Editing an antibody Fv against a DUF4873 domain

Let us begin with a tryptophan. It sits on a strand of our target, a DUF4873 domain-containing protein from an Acidimicrobiia bacterium, and offers a broad ring to lean against and an NH that can donate a hydrogen bond. Every structure and outcome here comes from a model's prediction, and none from an experiment.

The target sequence: MSYQGYVRVIGEGGNILDVVEASLGAIDHPGHRWGGTMIVWSGGALDGKTMMVDLEVPGSFRAPALILPGPVSGKQRQVSVLGSGDSPFGS

The starting Fv: VH: EVQLVQSGAEVKKPGESLNISCKASGYSFTDYFIAWVRQLPGKGLEWMGIIDPDDSGTRYSPSFQGQVTISADKSISTAYLQWRSLKASDSAVYYCARFPMPLTDKTLWGRGTLVTVSS VL: QSVLTQPPSVSGAPGQRVTISCAGSSSNIDLLVRLYWYQQLPGTAPKLLIYGYNQRPSGVPDRFSGSKSGTSASLAITGLQAEDEADYYCQSLVVVEGIRIVFGTGTKVTVL

Modelled complex:
């Protein structure tokens, strides 16, 4: 299954760092069953950082993910997502 | 040094056109969004619209869609707010602002342009 | 539609603490995510006091602080001074269903 829509990105202490557009699905990666991309704004809390976050898909549980910076386009940056554990969207 | 300089106060009659300007200096004009904000006498701040000077992409508040035109000329680092036909209810102070995008302390406001529209 | 509601006015004596609420509707999931506070002294342009709901720019006194909890954000002014008499606005940057700027309804702070 896949998910295309907005997600809340949750940092330390349960704080919402941002709400961003994401494209998530199943991936073929060692140790990660789901992942995809997010689009973040340059200079924001998520820009240029490799970090662990929780992702909240609307109506679902918060799922851990590693995010990694990708290419910049205009005022935005693509961010790669490597999810941990169960997918927070469909099955 | 880093500033937004707005054009001077205007006294106009209903039905007249108007173009007010907002010139940026001291920073890279195309790196930030420019917003226009109206403040009616004794009232709060109202967002009118926002422009990306890099590609002229513009988005208007629903209350102002079709009422004004927002534009930018990146060759002279200037944003514009334009009316084709002013109304008395357009009497207000108009601010341009560089909003902090992304979430930073880079907000910058012009000093405002007072527009008075009366018979 | 997205609305940020503030009390019309608050007041305090010099040296006291006042707080200003900024209550968001639940219609937008990102309404209180990218949050700012501005001070507007009479006859002047707004000035940034708080970004990222709780961060203070250089040059803003530490007696100004921001916080949020649930569907509400708050600006606190401690050690209230006569020059704090002004209008205060919260503001959100919303991107869900298109980029928009939402100003709070504004609060007049009166120093008694």
């Amino acid at each position: 299954m896949s998910y295309q829509g907005y997600v809340r990105v949750i940092g330390e202490g349960g704080n919402i760092l941002d709400v961003v557009e994401a494209s998530l699905g199943a991936i073929d990666h060692p140790g990660h069953r789901w992942g995809g991309t997010m689009i973040v704004w340059s200079g924001g809390a998520l820009d240029g950082k490799t970090m662990m976050v929780d992702l909240e898909v609307p109506g679902s549980f918060r799922a851990p993910a590693l995010i990694l910076p990708g290419p910049v386009s205009g005022k935005q940056r693509q961010v790669s997502v490597l999810g941990s554990g169960d997918s927070p969207f469909g099955s | 040094e880093v500033q937004l300089v707005q054009s001077g106060a205007e006294v106009k009659k209903p039905g007249e056109s108007l173009n007010i300007s907002c010139k940026a200096s001291g920073y890279s004009f195309t790196d930030y969004f420019i917003a226009w904000v109206r403040q009616l006498p004794g009232k709060g701040l109202e967002w009118m619209g926002i422009i990306d000077p890099d590609d002229s992409g513009t988005r208007y508040s629903p209350s102002f869609q079709g009422q004004v035109t927002i534009s930018a000329d990146k060759s002279i680092s200037t944003a514009y707010l334009q009316w084709r036909s002013l109304k008395a209810s357009d009497s207000a102070v108009y601010y341009c602002a560089r909003f902090p995008m992304p979430l930073t302390d880079k907000t910058l406001w012009g000093r405002g342009t007072l527009v008075t529209v009366s018979s | 539609q997205s609305v940020l509601t503030q009390p019309p006015s608050v007041s305090g004596a010099p040296g006291q603490r006042v707080t200003i609420s900024c209550a968001g509707s639940s219609s937008n999931i990102d309404l209180l995510v990218r949050l700012y506070w501005y001070q507007q002294l009479p006859g002047t342009a707004p000035k940034l006091l708080i970004y990222g709901y709780n961060q203070r720019p250089s040059g803003v006194p530490d007696r100004f602080s921001g916080s949020k909890s649930g569907t509400s954000a708050s600006l606190a002014i401690t050690g209230l001074q006569a020059e704090d008499e002004a209008d205060y606005y919260c503001q959100s940057l919303v991107v869900v269903e298109g980029i928009r700027i939402v100003f709070g309804t504004g609060t007049k702070v009166t120093v008694l």

H: and L: mark the antibody's heavy and light chains, each numbered sequentially rather than by an antibody scheme. Residues without a prefix belong to the target.

Our tryptophan is W41, and at the start H:M101, H:P102 and L:V95 rest against it. L:R34 forms a salt bridge with D18 and a hydrogen bond to the V19 backbone. CDR-L3 reaches Y6, while H:T30, H:F33 and H:D52 gather around K75. A script chooses the edits, and each candidate is compared with the template, the best design so far.

1. We start with L:R34W, in CDR-L1, which is expected to reduce affinity sharply. The arginine holds both the D18 carboxylate and the V19 backbone, whereas the tryptophan variant cannot be placed reliably on the target. A bulky, neutral ring is presumably a poor substitute for a flexible, charged hydrogen-bond donor.

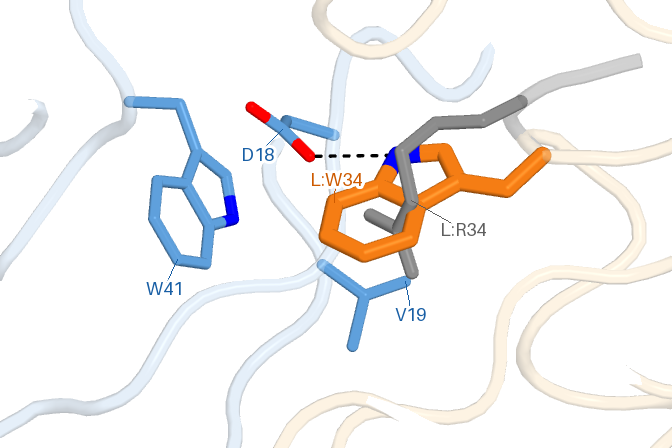
L:R34W beside D18, V19 and W41, with the old side chain in gray, the new one in orange and target residues in blue. These views use one predicted model apiece and draw its polar contacts as dashes; the text counts only contacts that most of the models share.

2. With H:F33L, L:I29L and L:R34L together, computed binding goes down steeply. In the template, H:F33 lies against K75 and L:I29 against V19; the candidate has no dependable pose. Leucine cannot pair with the charge of D18, which makes L:R34L a suspect, though the other edits may contribute.

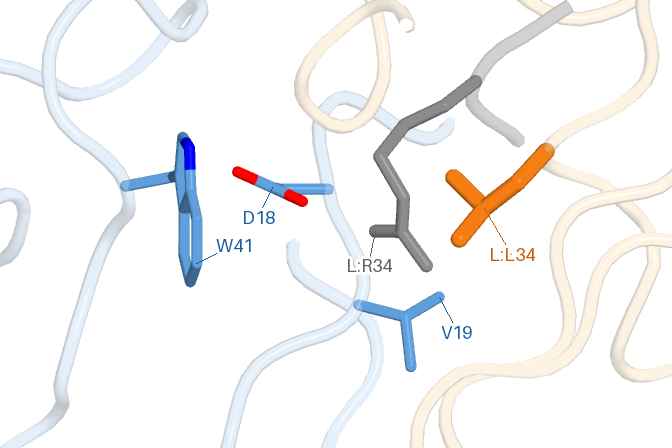
L:R34L with D18, V19 and W41.

3. Next come H:Y32F, H:P102I and L:R34E, and computed binding falls a long way. H:Y32 only grazes K75, but H:P102 sits on W41, and the glutamate would put a negative charge next to D18. Repulsion is plausible, although the model offers no trustworthy complex to check. The starting design remains our template.

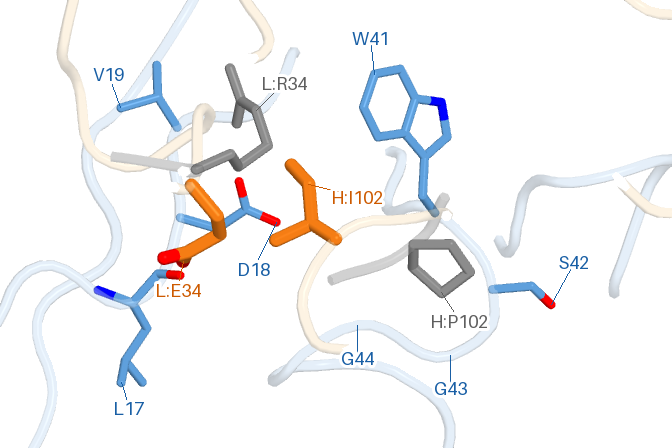
H:P102I and L:R34E laid onto the earlier design's pose, near D18, V19, W41 and G43.

4. H:P100Y, L:Q55N and L:V96F are together expected to enhance affinity. In CDR-H3, the proline has no lasting contact, while the tyrosine reaches G43, whose lack of a side chain lets a ring come close. In CDR-L3, L:F96 keeps the valine's contact with Y6, adds a backbone hydrogen bond to it and touches E21. L:N55, in CDR-L2, now brushes N15 and I16. The pose shifts too: H:L103 gains a backbone hydrogen bond to D18, while L:I29 and L:D30 leave V19. No single edit can take the credit, and all three enter the template.

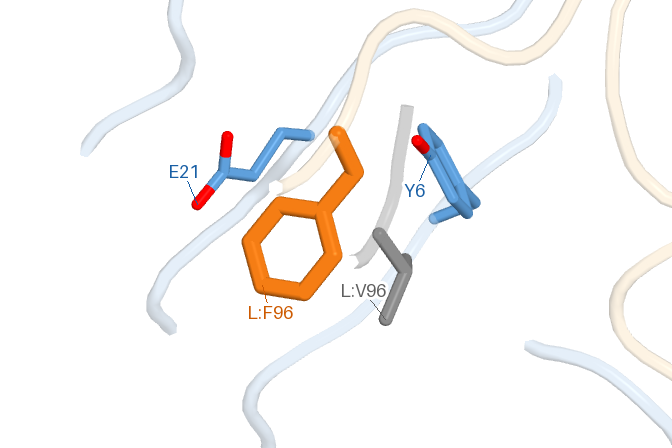
L:V96F with Y6 and E21, the old binder laid onto the new pose.

5. The single edit H:M101W sends computed binding far down. The CDR-H3 methionine lies against W41, and with tryptophan there, no convincing complex emerges. A slender, flexible chain can probably adapt to the target's ring in a way that a large, rigid one cannot.

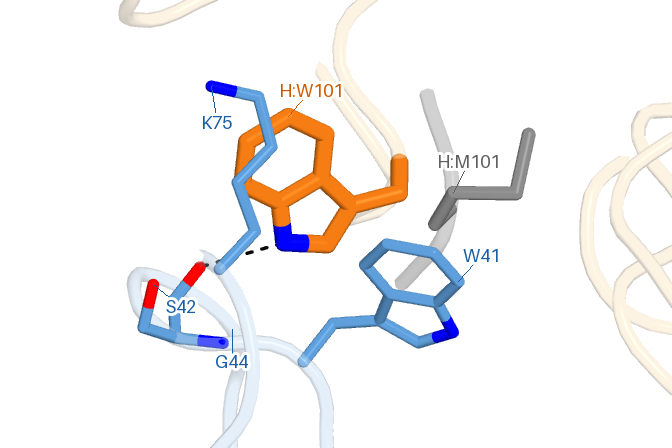
H:M101W among W41, S42, G44 and K75.

6. This candidate combines H:D52V, L:Y53G and L:N55Y, and is expected to reduce affinity greatly. Valine cannot make the salt bridge from H:D52 to K75, glycine removes the ring that covers I16, and tyrosine adds bulk beside N15. With the resulting pose uncertain, we cannot say which matters most.

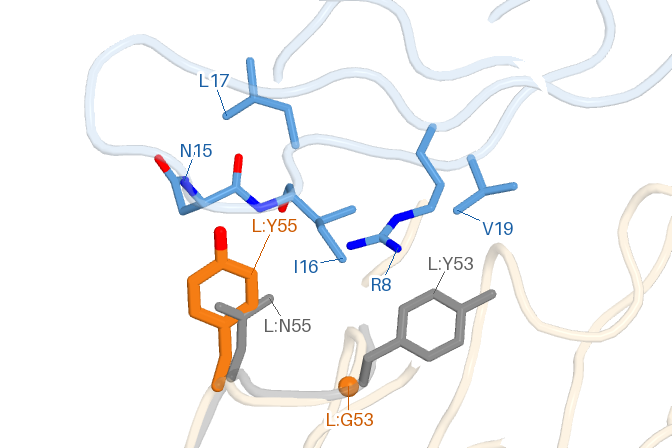
L:N55Y and L:Y53G laid onto the earlier design's pose, near R8, N15 and I16.

7. Now take L:V95D, in CDR-L3: computed binding goes up. The valine simply rests on W41, whereas the aspartate hydrogen-bonds to both W41 and Y6. Aromatic residues have polar groups too, and a short carboxylate seems well placed to meet them. Elsewhere, L:N55 settles against N15 and L:F96 loses touch with E21. We carry L:D95 forward.

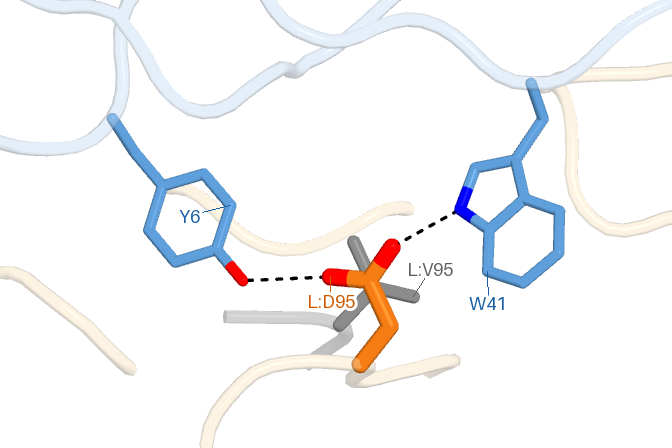
L:V95D with Y6 and W41.

8. For H:T30K, L:V33R and L:E97P, computed binding goes up strongly. L:V33 only skims V19, but the arginine lies along Y6 and V19 and ends in a salt bridge with E21, using both its hydrocarbon stem and its charged tip. H:K30 gives up the threonine's backbone hydrogen bond to K75, and light-chain position 97 has no persistent contact before or after. H:D54 gains a salt bridge with K75 and L:D30 meets Y6, while L:D95 and L:F96 lose their Y6 bond and packing, respectively. The arginine is the likeliest contributor, though it is not isolated here. This candidate becomes the template.

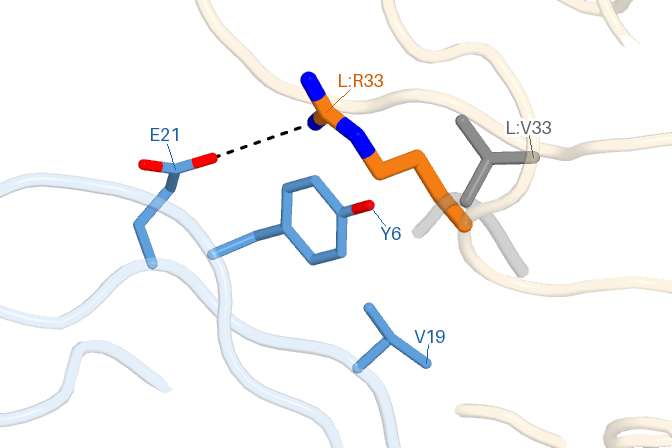
L:V33R with Y6, V19 and E21.

9. H:D52V, H:D54E and L:G52A are expected to reduce affinity by a wide margin. Both CDR-H2 aspartates pair with K75 in the template; one now loses its charge and the other grows longer. The alanine adds a methyl group close to I16. Disturbing the grip on K75 may be the cause, but the model finds no reliable arrangement to inspect.

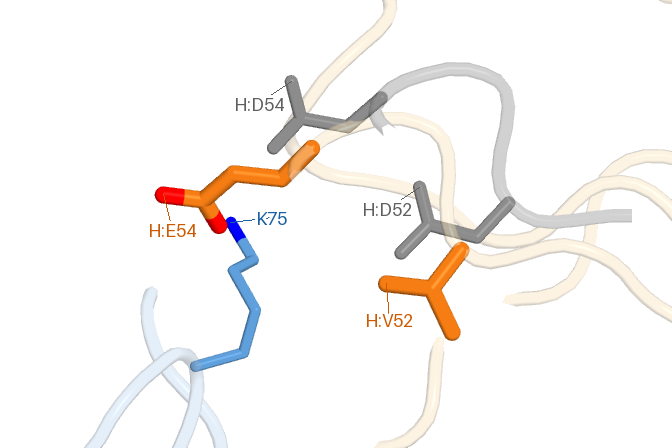
H:D54E and H:D52V beside K75.

10. Computed binding goes down heavily with H:K30R, H:D52W and L:Y53A. H:K30 makes only glancing contact with K75, so the other edits look more consequential. Tryptophan removes an acidic partner of K75, and alanine removes a tyrosine that by now hydrogen-bonds to R8 and lies against R8 and I16. The candidate's placement is unresolved.

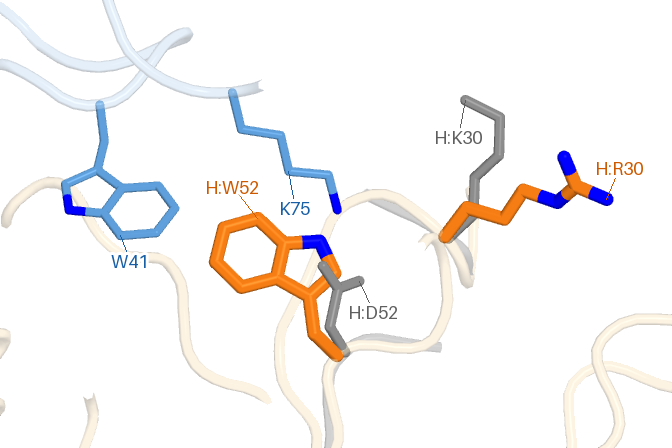
H:D52W and H:K30R laid onto the earlier design's pose, with W41 and K75.

11. Here the edits are H:D52E, H:Y100L and L:G52K, and a large reduction in affinity is expected. Glutamate keeps the charge facing K75 but changes its reach. Leucine lacks the hydroxyl available to H:Y100, which hydrogen-bonds to the G43 backbone, and lysine puts a long chain near I16. No credible pose results, so the blame stays shared.

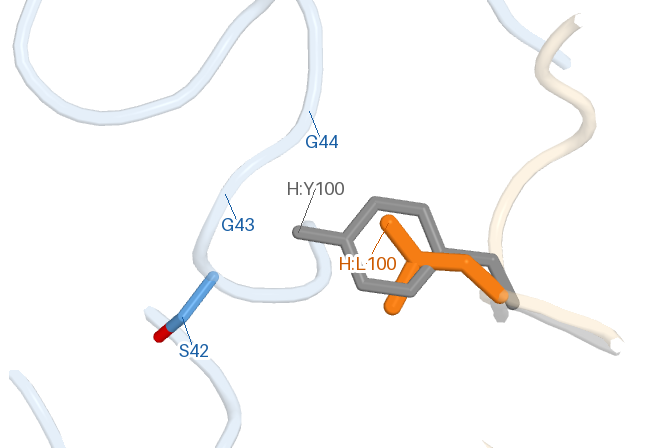
H:Y100L laid onto the earlier design's pose, beside S42, G43 and G44.

12. L:R34S, on its own, drives computed binding steeply down. The serine makes no sustained contact, so the arginine's hold on D18 and V19 is gone. Notice that L:R33 switches to D18 and abandons E21. The site appears to need an arginine for each acid, which would also fit the losses with tryptophan, leucine and glutamate at L:R34.

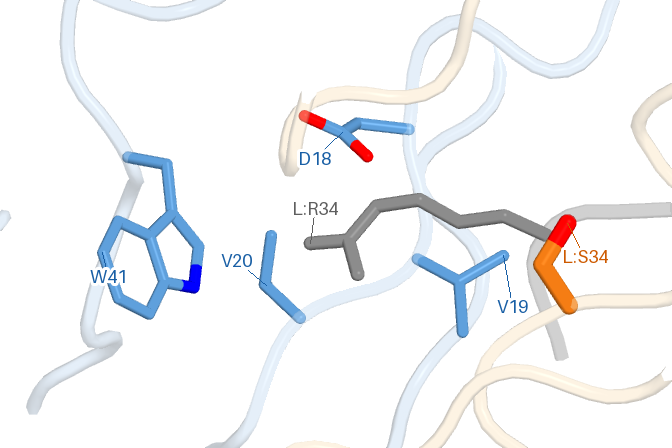
L:R34S with D18, V19, V20 and W41.

13. The combination of H:D54E, H:Y100L and H:P102L is expected to reduce affinity severely. H:E54 still forms the salt bridge with K75, but H:L100 loses the tyrosine's hold on G43. H:L102 stays on W41 and touches G43 instead of G44. The pose shifts, and H:L103 loses its contacts with I16 and L17 and its backbone bond to D18. The trouble probably lies mainly in CDR-H3.

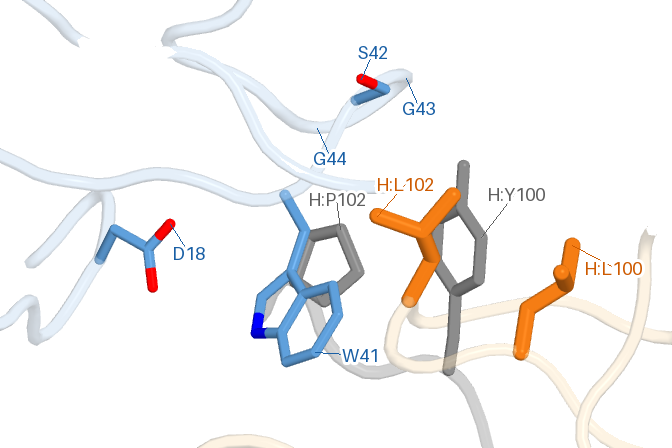
H:P102L and H:Y100L with D18, W41 and the S42 to G44 loop.

14. When we apply H:F33R, L:L32D and L:N55Y, computed binding goes down. H:R33 only brushes W41, as the phenylalanine does, and brings a like charge near K75. L:D32 touches P58 but loses the leucine's backbone hydrogen bond to R8. L:Y55 bonds to the backbone of G14 instead of I16. CDR-L2 gains other bonds to R8, while H:Y100 loses its packing against G43 and H:L103 leaves L17. These mixed exchanges do not identify a cause.

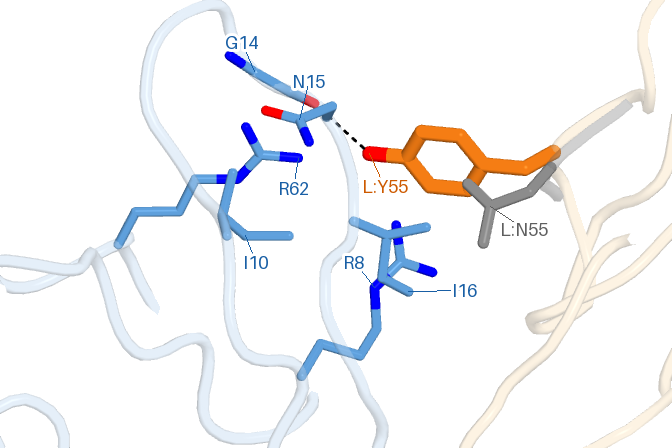
L:N55Y near R8, G14, N15 and I16, the old binder laid onto the new pose.

15. Changing only L:R33N is expected to reduce affinity a great deal. Asparagine still touches Y6 and V19, but it is short and neutral, and the salt bridge with E21 disappears. H:L103 also slips off I16 and L17, and a restored bond from L:D95 to Y6 does not compensate. This suggests that the arginine's reach and charge matter beyond simply covering the surface.

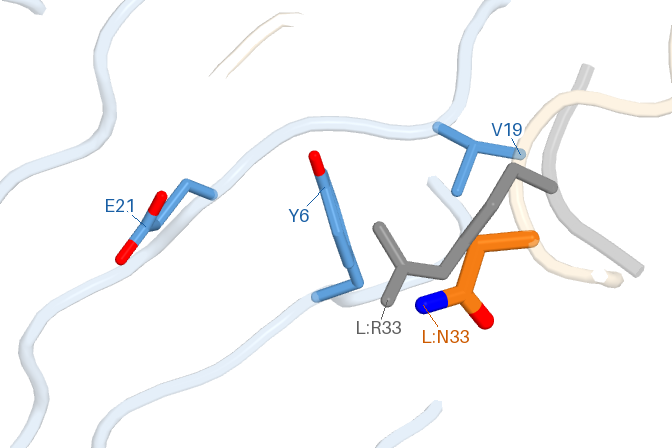
L:R33N with Y6, V19 and E21.

16. With H:P102F, computed binding drops far below the template's. Phenylalanine keeps the proline's contacts with W41 and G44 and spreads onto S42 and G43. However, H:Y100 loses its hold on G43, and the framework residue L:K68 loses a salt bridge with E56. The ring seems to displace a useful neighbour. Compact proline may also set the loop's shape, consistent with the losses in candidates carrying isoleucine or leucine here.

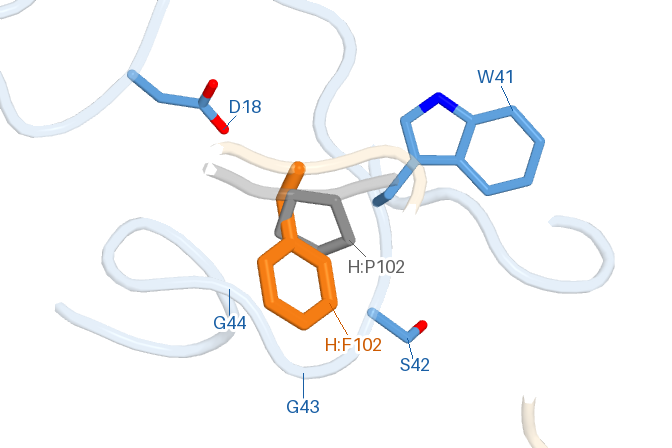
H:P102F with D18, W41, S42, G43 and G44.

17. L:R33E, L:D95L and L:F96K together are expected to reduce affinity. L:E33 stays on Y6 but exchanges the E21 salt bridge for one with R8. L:L95 trades the hydrogen bond to W41 for a backbone bond to Y6, and L:K96 touches E21, as the phenylalanine does, without forming a salt bridge. H:D54 loses its pairing with K75, and H:L103 leaves I16 and L17. The new link to R8 may explain why the loss is smaller than with L:R33N, though the accompanying edits leave that open.

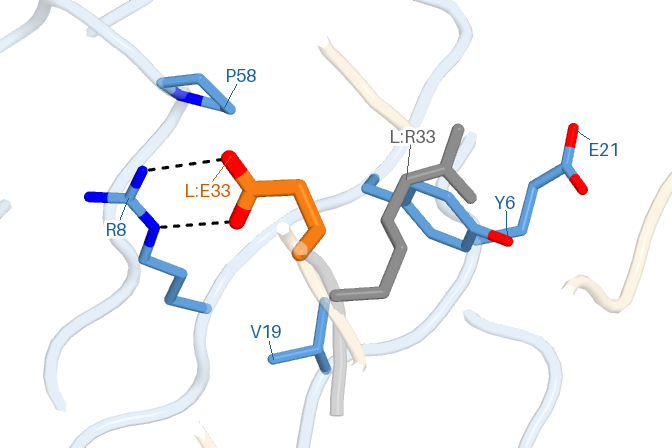
L:R33E with Y6, R8, V19, E21 and P58.

The best design overall is candidate 8, which carries H:T30K, H:P100Y, L:V33R, L:Q55N, L:V95D, L:V96F and L:E97P. Its interface is modelled with confidence, and its computed binding is far above the start's.

Its sequence: VH: EVQLVQSGAEVKKPGESLNISCKASGYSFKDYFIAWVRQLPGKGLEWMGIIDPDDSGTRYSPSFQGQVTISADKSISTAYLQWRSLKASDSAVYYCARFYMPLTDKTLWGRGTLVTVSS VL: QSVLTQPPSVSGAPGQRVTISCAGSSSNIDLLRRLYWYQQLPGTAPKLLIYGYNNRPSGVPDRFSGSKSGTSASLAITGLQAEDEADYYCQSLVDFPGIRIVFGTGTKVTVL

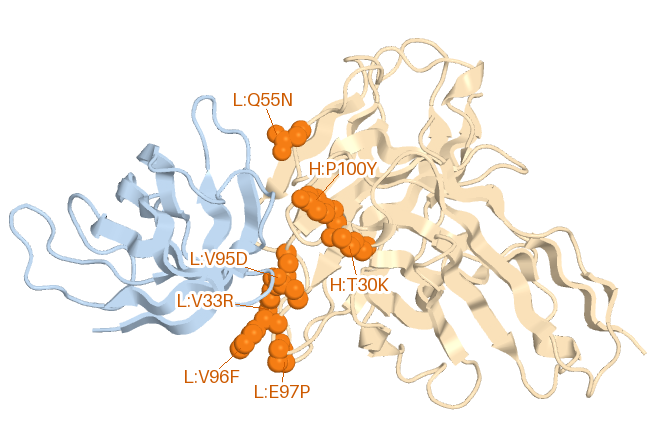
The whole final complex, with the target in pale blue, the binder in pale orange and side chains that differ from the start as orange spheres.

So what does this target want? The predictions favor neighbouring arginines in CDR-L1: L:R34 for D18 and the V19 backbone, and L:R33 for E21, with its stem along Y6 and V19. Around W41 they favor flexible H:M101, compact H:P102 and a hydrogen-bond acceptor, L:D95. Each of these positions has support from a single-edit candidate.

Other preferences rest on grouped edits or on contacts alone: H:Y100 at G43, H:L103 along I16 to D18, the short acids H:D52 and H:D54 at K75, L:Y53 over R8 and I16, and a small polar L:N55 beside N15. The predictions argue against neutralizing or reversing either arginine, and against large aromatic rings at H:M101 or H:P102, where added bulk can cost a neighbour its hydrogen bond.